The target was 2-C-methyl-D-erythritol 4-phosphate cytidylyltransferase from Chlamydiia, an enzyme that helps make isoprenoid precursors.

Target sequence: MKIISLILLAGGKGTRMGSEIPKVFLSLKKRAIILHSFELFSSMKEIDEIVVVCPKSYHSYFPSGTRFANPGKERQDSVENGFKKTTGDIILIHDGARPFITKEDVLKLLHEGIPTGAATLGSPIKNTIKQVDQNSLVEKTLDRSLLYEMYTPQLLKRELLEKGLAAAKEQKLTDDVALAELIGHPVKIVTGSSHNIKITHPIDLKLAEIL

Starting nanobody: QVQLQESGGGLVQAGGSLRLSCAASGSTSGFWIAGWYRQAPGKEREFVAGIFWGGRTDYADSVKGRFTISRDNAKNTVYLQMNSLKPEDTAVYYCAVIQDFRVGLDLSEEEDYDYWGQGTQVTVSS

Folding the sequences together gives this model.
């Protein structure tokens, strides 16, 4: 049986939300945003351990006995800090700002992703996307049928995450499975629900209240 | 040592409502999971409802839409609001808690609960 570890990221300060505290501790439907996914993953028999990456001053938002790691300067550093606390063969990495992840989509990611070693939830792009130059002039319209937005959780085998983190050192990557791309390993996209939104701006929170 | 004390049971007509409370005392920093179970005469104890620290809930199919579990972490108290009661809801109702955080727990797994209350009788007459 493969041992599955979740790294749950609180993220940085909520500057877009006008807040000194990480946005994931703001209330959504009477619960801190991060607790929605924390409890969903905690209720799954498939998840063997959870490491929450958040500042010590917010540890009291979680039940006694929760395992923590300190955040780093960049997302990649926070992932590495959480990873060092994990023991699993398969690592899931999830944004605490995505409260609506479902058990169904997590199971789908595990089923389709574990055989490949690197996978991510995502969905096809809805809007037309333009590539632009430095002057905001259109260079071309991208083929939308070949474009996906990435969600979390993202899945990596332990050894791929190790190698990817070592190779990435000074590079800034846009998501977690890019670590596998960096070392030449293919990444599987697993289509999930478009309701798995990331709370980023105040309007997102207002909309989330009705979902 | 944690002690659980249920209250709010009694006799009610079918279609009526009751609210059960479970107050925890003793040394505790709160509960990861709290649940309600019930046992009718001659039957095995069965899961009714459960709630996590942060408010995620689960319910037995037989009570969905009629019963609501809630908790007040400041008071270390768990509640079960029972509406539209039926004679088959007649049972002794027990509260139970899991104190410490662990992953992979099913709210309906009786063996995982660390502490149990004494029970309170609910009787629903036709």
């Amino acid at each position: 049986m493969k041992i599955i570890s979740l790294i749950l990221l609180a993220g940085g300060k909520g500057t877009r939300m006008g807040s000194e505290i990480p946005k994931v501790f703001l209330s959504l439907k009477k619960r801190a945003i991060i607790l929605h996914s924390f409890e969903l993953f905690s209720s799954m028999k498939e998840i063997d351990e959870i490491v929450v990456v958040c500042p010590k001053s917010y540890h009291s938002y979680f039940p006694s006995g929760t395992r923590f790691a300190n955040p780093g300067k960049e997302r990649q550093d926070s992932v590495e800090n959480g990873f060092k606390k994990t023991t699993g063969d398969i690592i899931l990495i999830h944004d605490g700002a995505r409260p609506f992840i479902t058990k169904e989509d997590v199971l789908k990611l595990l089923h389709e992703g574990i055989p490949t070693g690197a996978a991510t939830l995502g969905s096809p792009i809805k809007n037309t996307i333009k590539q632009v130059d430095q002057n905001s002039l259109v260079e071309k319209t991208l083929d939308r049928s070949l474009l996906y937005e990435m969600y979390t959780p993202q899945l990596l085998k332990r050894e791929l995450l190790e190698k990817g983190l070592a190779a990435a050192k000074e590079q800034k990557l846009t998501d977690d499975v890019a670590l596998a791309e960096l070392i030449g390993h293919p990444v599987k996209i697993v289509t999930g629900s478009s309701h798995n939104i990331k709370i980023t701006h105040p309007i997102d929170l207002k909309l989330a209240e009705i979902l | 040592q944690v002690q659980l004390q249920e209250s709010g049971g009694g006799l009610v007509q079918a279609g009526g409502s009751l609210r059960l409370s479970c107050a925890a005392s003793g040394s505790t920093s709160g509960f990861w999971i709290a649940g309600w179970y019930r046992q009718a005469p001659g039957k095995e104890r069965e899961f009714v409802a459960g709630i996590f620290w942060g408010g995620r809930t689960d319910y037995a199919d037989s009570v969905k839409g009629r019963f609501t579990i809630s908790r007040d972490n400041a008071k270390n108290t768990v509640y079960l609001q029972m509406n539209s009661l039926k004679p088959e809801d007649t049972a002794v109702y027990y509260c139970a808690v899991i104190q410490d955080f662990r992953v992979g727990l099913d709210l309906s797994e009786e063996e995982d609960y660390d502490y149990w209350g004494q029970g309170t009788q609910v009787t629903v007459s036709s």

The site on the target combined a helix carrying Phe38, Glu39 and Ser42, a stretch around Asp48 and Ile50, and a loop from Phe62 to Thr66. Numbering runs sequentially along each chain, without an antibody scheme. All structures and binding effects here were computed rather than observed.

## Variant 1

Binder Arg56 to Tyr was paired with Phe101 to Asp. In CDR2, Arg56 had touched target Glu39 and Leu40; in CDR3, Phe101 had rested against target Phe38, Pro63, Gly65 and Thr66.

The model rated this variant far less likely to bind and could not place it reliably. Putting a charge into a largely nonpolar patch may have hurt, though either replacement could have contributed.

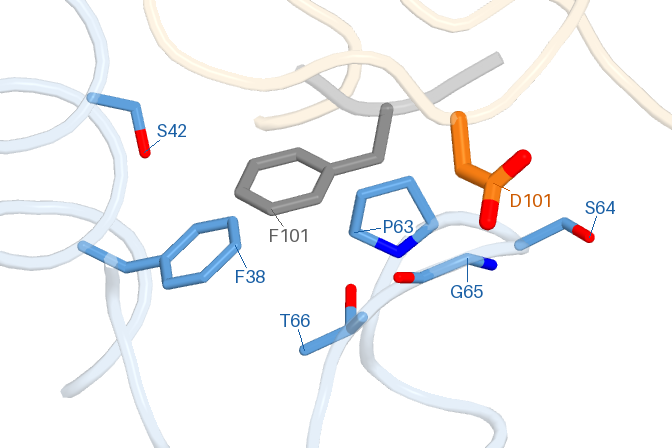
Phe101 to Asp overlaid on the earlier pose (old side chain gray, new orange), with target Phe38 and Pro63 in blue. Only one of the repeated predictions is pictured each time, with dashes for its possible hydrogen bonds; the description keeps to bonds found in a majority of the models.

## Variant 2

Binder Gly54 to Ser came with Asp106 to Glu. The backbone of Gly54 had hydrogen-bonded to target Glu39, while Asp106 had no consistent partner.

Predicted binding was much weaker, with no dependable structure. Perhaps the close approach to Glu39 left little room for a side chain.

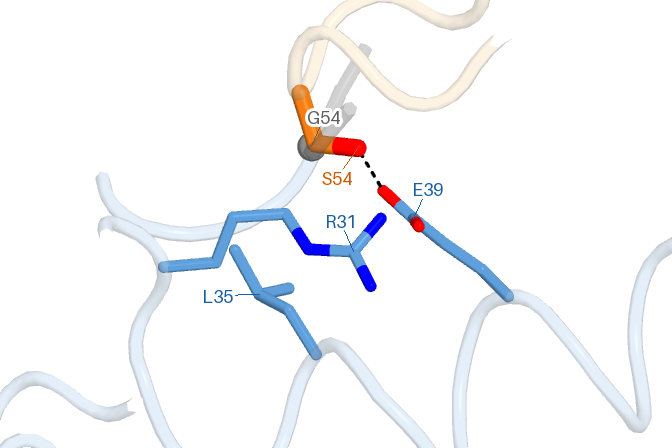
Gly54 to Ser, with target Arg31, Leu35 and Glu39.

## Variant 3

The binder's CDR2 received Phe52 to Lys and Arg56 to Ile. Both original residues had touched target Glu39, with Phe52 also reaching Ser43 and Arg56 reaching Leu40.

Binding became far less likely, by the model, so the starting nanobody remained the working design. No clear arrangement emerged to explain the loss.

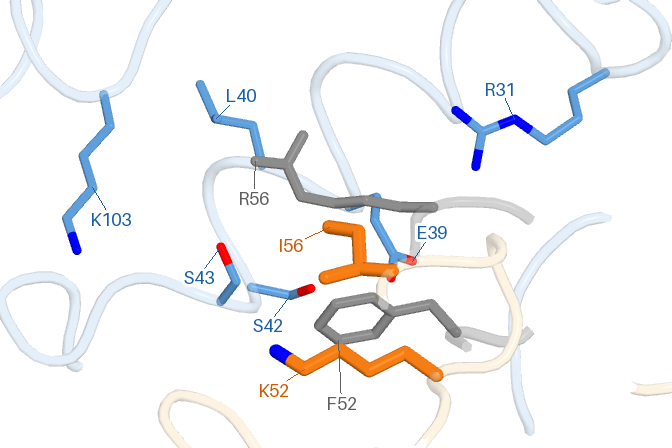
Phe52 to Lys and Arg56 to Ile, with target Glu39, Leu40 and Ser43.

## Variant 4

Binder Ser29 to Arg, in CDR1, accompanied Asp100 to Tyr, in CDR3. Both old residues had only grazed target Ser64.

Predicted binding was stronger, and this became the working design. Arg29 hydrogen-bonded to target Ser64 and the backbones of Ser60 and Phe62. Tyr100 lay against Ser64, and binder Phe101 now reached target Ile50. A closer fit along the target loop plausibly helped, but this comparison could not apportion the credit.

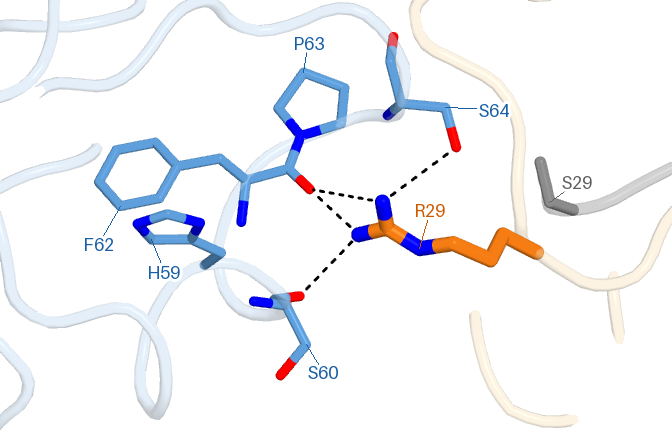
Ser29 to Arg, with target Ser60, Phe62 and Ser64.

## Variant 5

Binder Phe52 to Tyr added a hydroxyl to the ring lying against target Glu39 and Ser43.

The model predicted stronger binding, and Tyr52 joined the working design. Its partners were unchanged, so the contacts did not explain the gain, although a more polar ring might suit these polar neighbors.

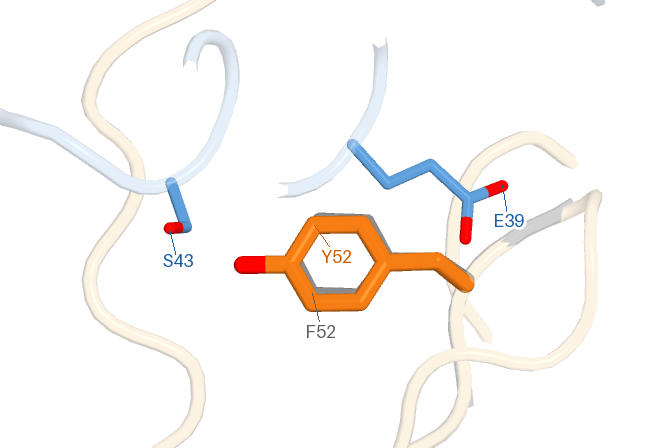
Phe52 to Tyr, with target Glu39 and Ser43.

## Variant 6

Binder Gly104 to Tyr altered a CDR3 residue that had hydrogen-bonded, backbone to backbone, with target Ser42.

By the model, the variant was far less likely to bind. Its placement was uncertain, but a rigid ring may have been hard to fit there.

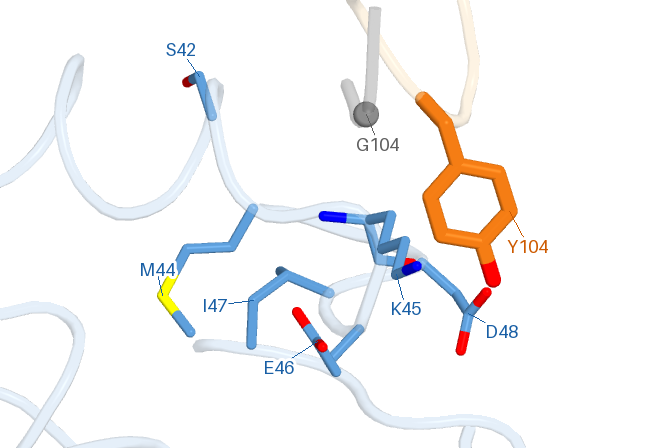
Gly104 to Tyr overlaid on the earlier pose, with target Ser42, Lys45 and Asp48.

## Variant 7

Binder Gly54 to Glu changed the glycine whose backbone bonded to target Glu39.

Much weaker binding was predicted, without a trustworthy complex. Crowding would fit both this result and the earlier serine, and glutamate might also have repelled Glu39.

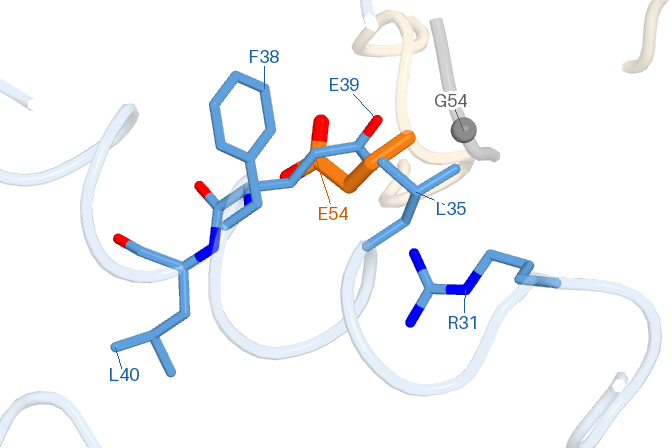
Gly54 to Glu overlaid on the earlier pose, with target Leu35 and Glu39.

## Variant 8

Binder Gly104 to Arg revisited the backbone partner of target Ser42.

Predicted binding was essentially unchanged, and the working design kept glycine. Arg104 preserved the Ser42 bond, touched target Lys45 and Ile47, hydrogen-bonded to the Lys45 backbone and formed a salt bridge with target Asp48. A large, flexible side chain could apparently fit, but the cost of ordering it and stripping away water may have canceled the gains.

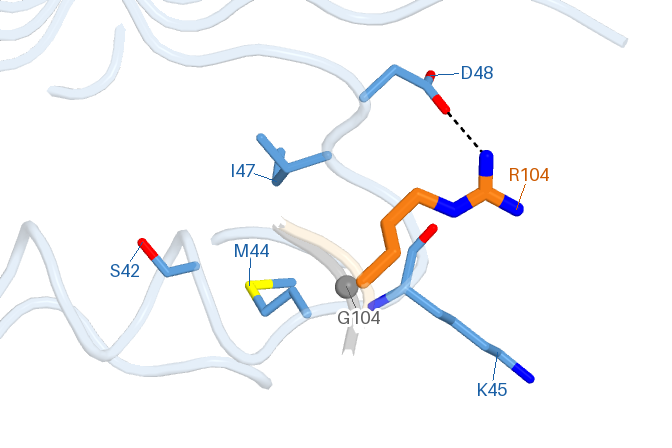
Gly104 to Arg, with target Ser42, Lys45 and Asp48.

## Variant 9

Binder Arg29 to Ser was combined with Tyr52 to Lys. Arg29 had bonded to target Ser60, Phe62 and Ser64, while Tyr52 had covered Glu39 and Ser43.

The model found binding far less likely and settled on no orientation. Both variants containing Lys52 fared badly, suggesting that the ring mattered, though lysine was never tried alone.

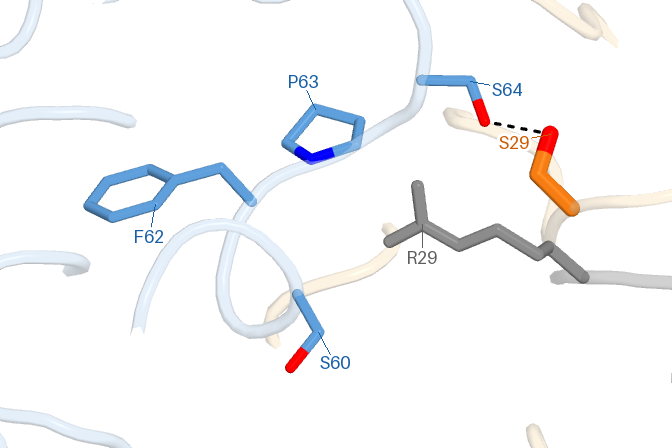
Arg29 to Ser, with target Ser60, Phe62 and Ser64.

## Variant 10

Binder Gly54 to Ser was paired with Phe101 to Tyr. Gly54 had bonded to target Glu39, and Phe101 had nestled among target Phe38, Ile50 and the Pro63 loop.

Predicted binding was far weaker, and the geometry unresolved. Burying a hydroxyl could have been costly, but Ser54 alone might have accounted for the loss.

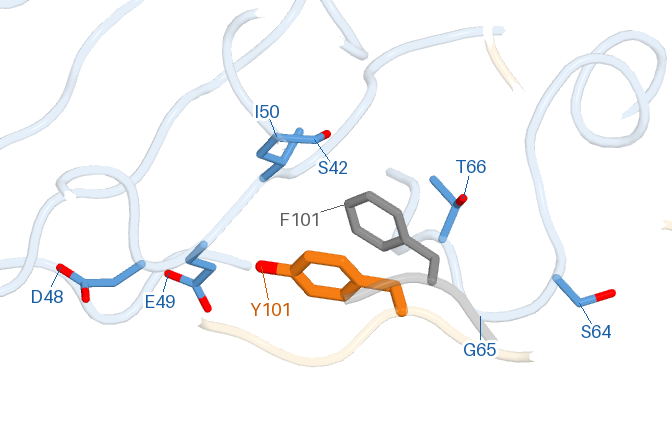
Phe101 to Tyr overlaid on the earlier pose, with target Ile50, Gly65 and Thr66.

## Variant 11

Binder Arg29 to Ser, by itself, reverted the residue bonded to target Ser60, Phe62 and Ser64.

Predicted binding held about level, and Arg29 stayed in the working design. Ser29 merely brushed Ser64, so arginine's hydrogen bonds seemed to add little, perhaps because water could replace them. That pointed to binder position 100 as the likelier source of the gain in variant 4.

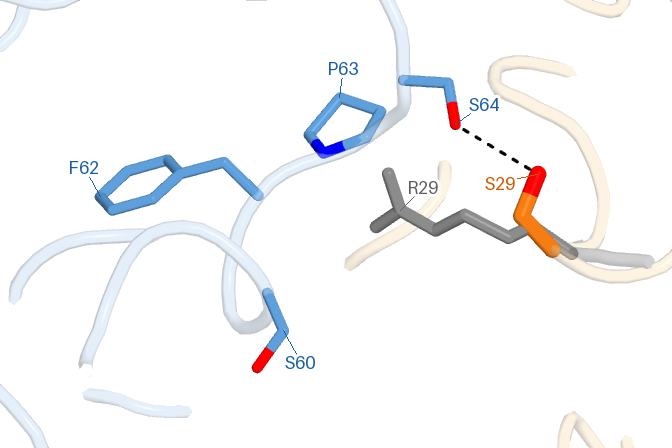
Arg29 to Ser, with target Ser60, Phe62 and Ser64.

## Variant 12

The binder's CDR3 received Val103 to Gly and Leu105 to Pro. Val103 had sat against target Asp48 and Ile50, while Leu105 had skimmed Ser42 and Ser43.

This pair made binding much less likely, by the model, and gave no reliable complex. Lost packing or a reshaped backbone around binder Gly104 could have been responsible.

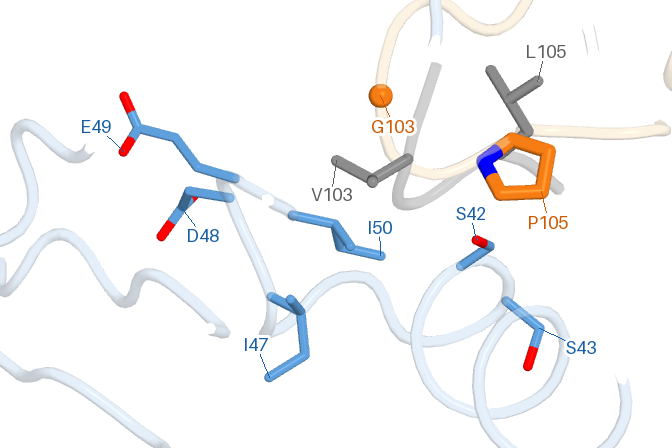
Val103 to Gly and Leu105 to Pro, with target Ser42, Asp48 and Ile50.

## Variant 13

Binder Gly55 to Phe put a ring where glycine had lightly touched target Arg31 and Glu39.

Predicted binding was weaker. Phe55 made only glancing contact with these residues and target Lys30, although binder Phe101 picked up target Ser42. The new ring may have strained CDR2 while burying little surface.

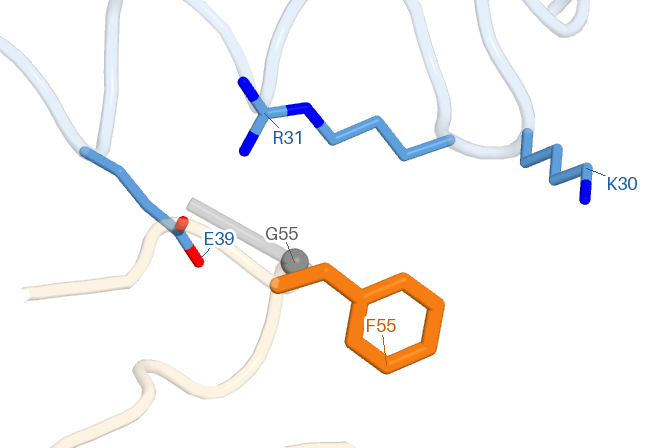
Gly55 to Phe, with target Lys30, Arg31 and Glu39.

## Variant 14

Binder Arg29 to Ser and Tyr52 to Phe restored two starting residues. Arg29 had bonded to target Ser60, Phe62 and Ser64; Tyr52 had contacted Glu39 and Ser43.

The result was weaker predicted binding. Ser29 hardly reached Ser64, and Phe52 kept the ring's partners. Since Ser29 alone had been neutral, the missing tyrosine hydroxyl was the likelier cause.

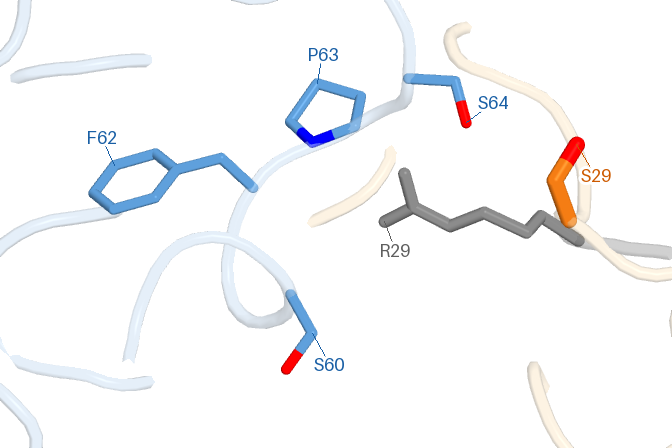
Arg29 to Ser, with target Ser60, Phe62 and Ser64.

## Variant 15

Binder Tyr100 to Met exchanged the ring resting against target Ser64 for a flexible chain.

The model found binding about equally likely, and Tyr100 was retained. Methionine also lay against Ser64, suggesting that uncharged bulk, or simply the absence of aspartate, mattered more than aromaticity.

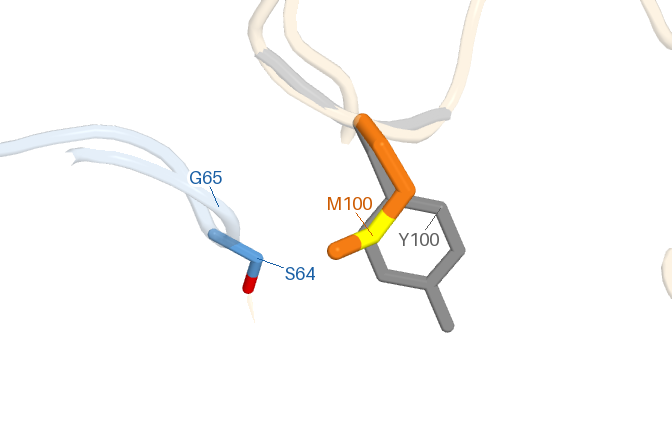
Tyr100 to Met, with target Ser64 and Gly65.

## Variant 16

Binder Arg56 to Tyr was tried alone. Arginine had touched target Glu39 and Leu40 while sitting near the like charge of target Lys103.

Predicted binding was far weaker. Tyr56 kept the contact and backbone hydrogen bond with Glu39 but lost Leu40. Arginine's reach, and possibly its attraction to Glu39, seemed to outweigh any repulsion from Lys103. This replacement could also have explained variant 1 by itself.

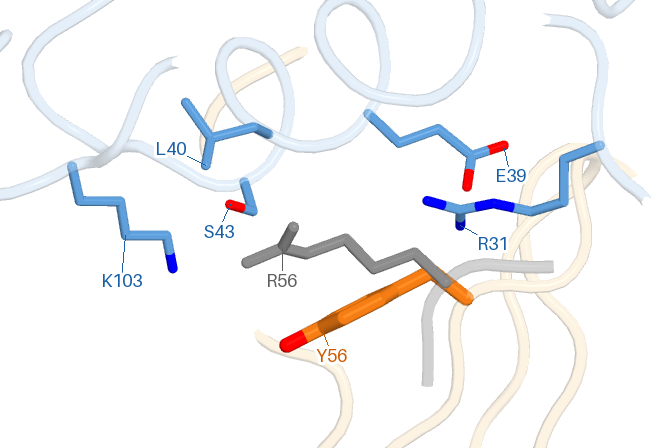
Arg56 to Tyr, with target Glu39, Leu40 and Lys103.

## Variant 17

Binder Phe101 to Thr and Val103 to Phe moved the ring along CDR3. Phe101's partners had included target Phe38, Ile50 and Pro63; Val103 had touched Asp48 and Ile50.

By the model, binding was far less likely, with no convincing placement. Threonine may have left a gap, or phenylalanine may have overfilled valine's space.

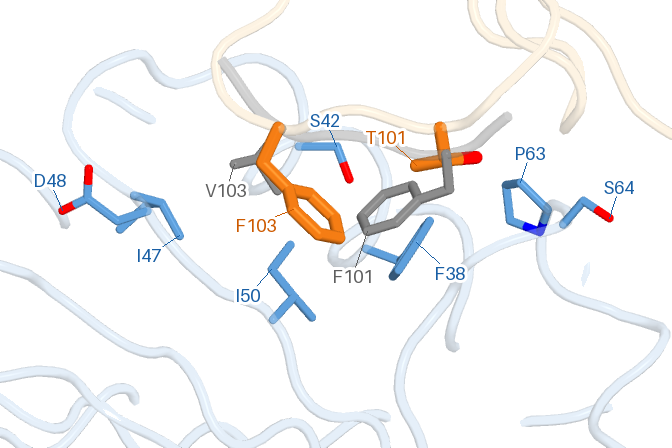
Phe101 to Thr and Val103 to Phe, with target Phe38, Ile50 and Pro63.

## Variant 18

Binder Trp53 to Glu came with Val103 to Ile. Trp53 had contacted target Leu35, Tyr61, Phe62 and Pro63 and hydrogen-bonded to the Tyr61 backbone. Val103 had met target Asp48 and Ile50.

Binding was predicted to be much weaker, and the complex was poorly defined. Trading a broad ring for a charge seemed the likelier cause, though the extra bulk of isoleucine could not be excluded.

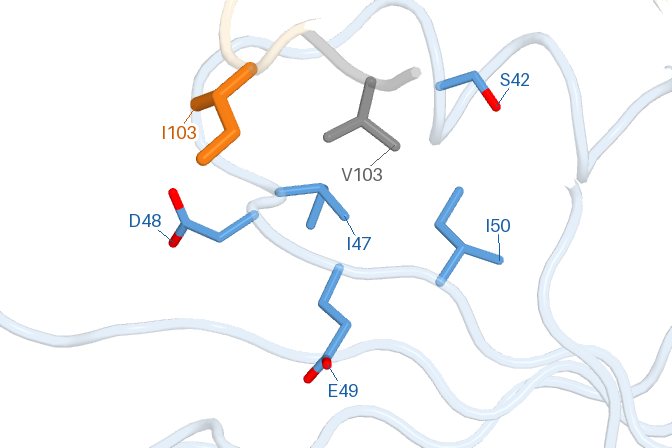
Val103 to Ile overlaid on the earlier pose, with target Asp48 and Ile50.

## The resulting design

The best design overall was variant 5, carrying Ser29 to Arg, Phe52 to Tyr and Asp100 to Tyr. Its interface was confidently modelled, and its predicted binding was stronger than the starting nanobody's.

Final sequence: QVQLQESGGGLVQAGGSLRLSCAASGSTRGFWIAGWYRQAPGKEREFVAGIYWGGRTDYADSVKGRFTISRDNAKNTVYLQMNSLKPEDTAVYYCAVIQYFRVGLDLSEEEDYDYWGQGTQVTVSS

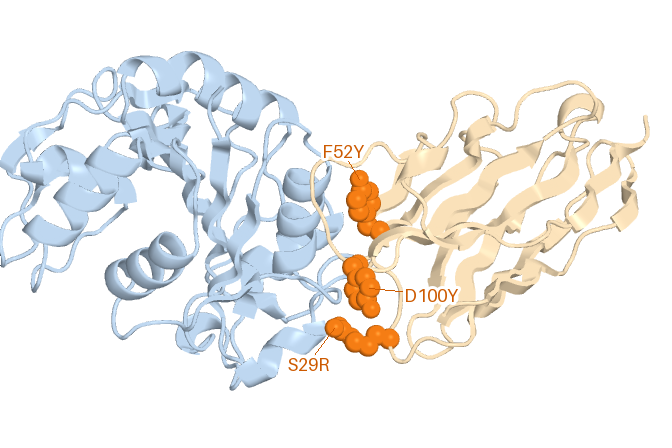
The final complex, with the target pale blue, the binder pale orange and the replaced side chains as orange spheres.

## What the predictions favored

The predictions favored a nonpolar core of binder Trp32, Trp53, Phe101 and Val103 across target Phe38, Ile50 and Pro63. That reading rested on contacts and paired replacements, and Trp32 was never varied. Facing target Glu39, the binder did best with tyrosine at 52, glycines at 54 and 55, and arginine at 56. Beside target Ser64, binder position 100 suited a sizeable uncharged residue, either tyrosine or methionine.

Binder position 29 accepted serine or arginine, and 104 accepted glycine or arginine, so extra polar contacts did not guarantee stronger predicted binding. The clearest things to avoid were glutamate at 54 and the aromatic rings tried at 55, 56 and 104. Paired replacements also argued, less firmly, against lysine at 52, serine at 54, and shrinking or charging the nonpolar core.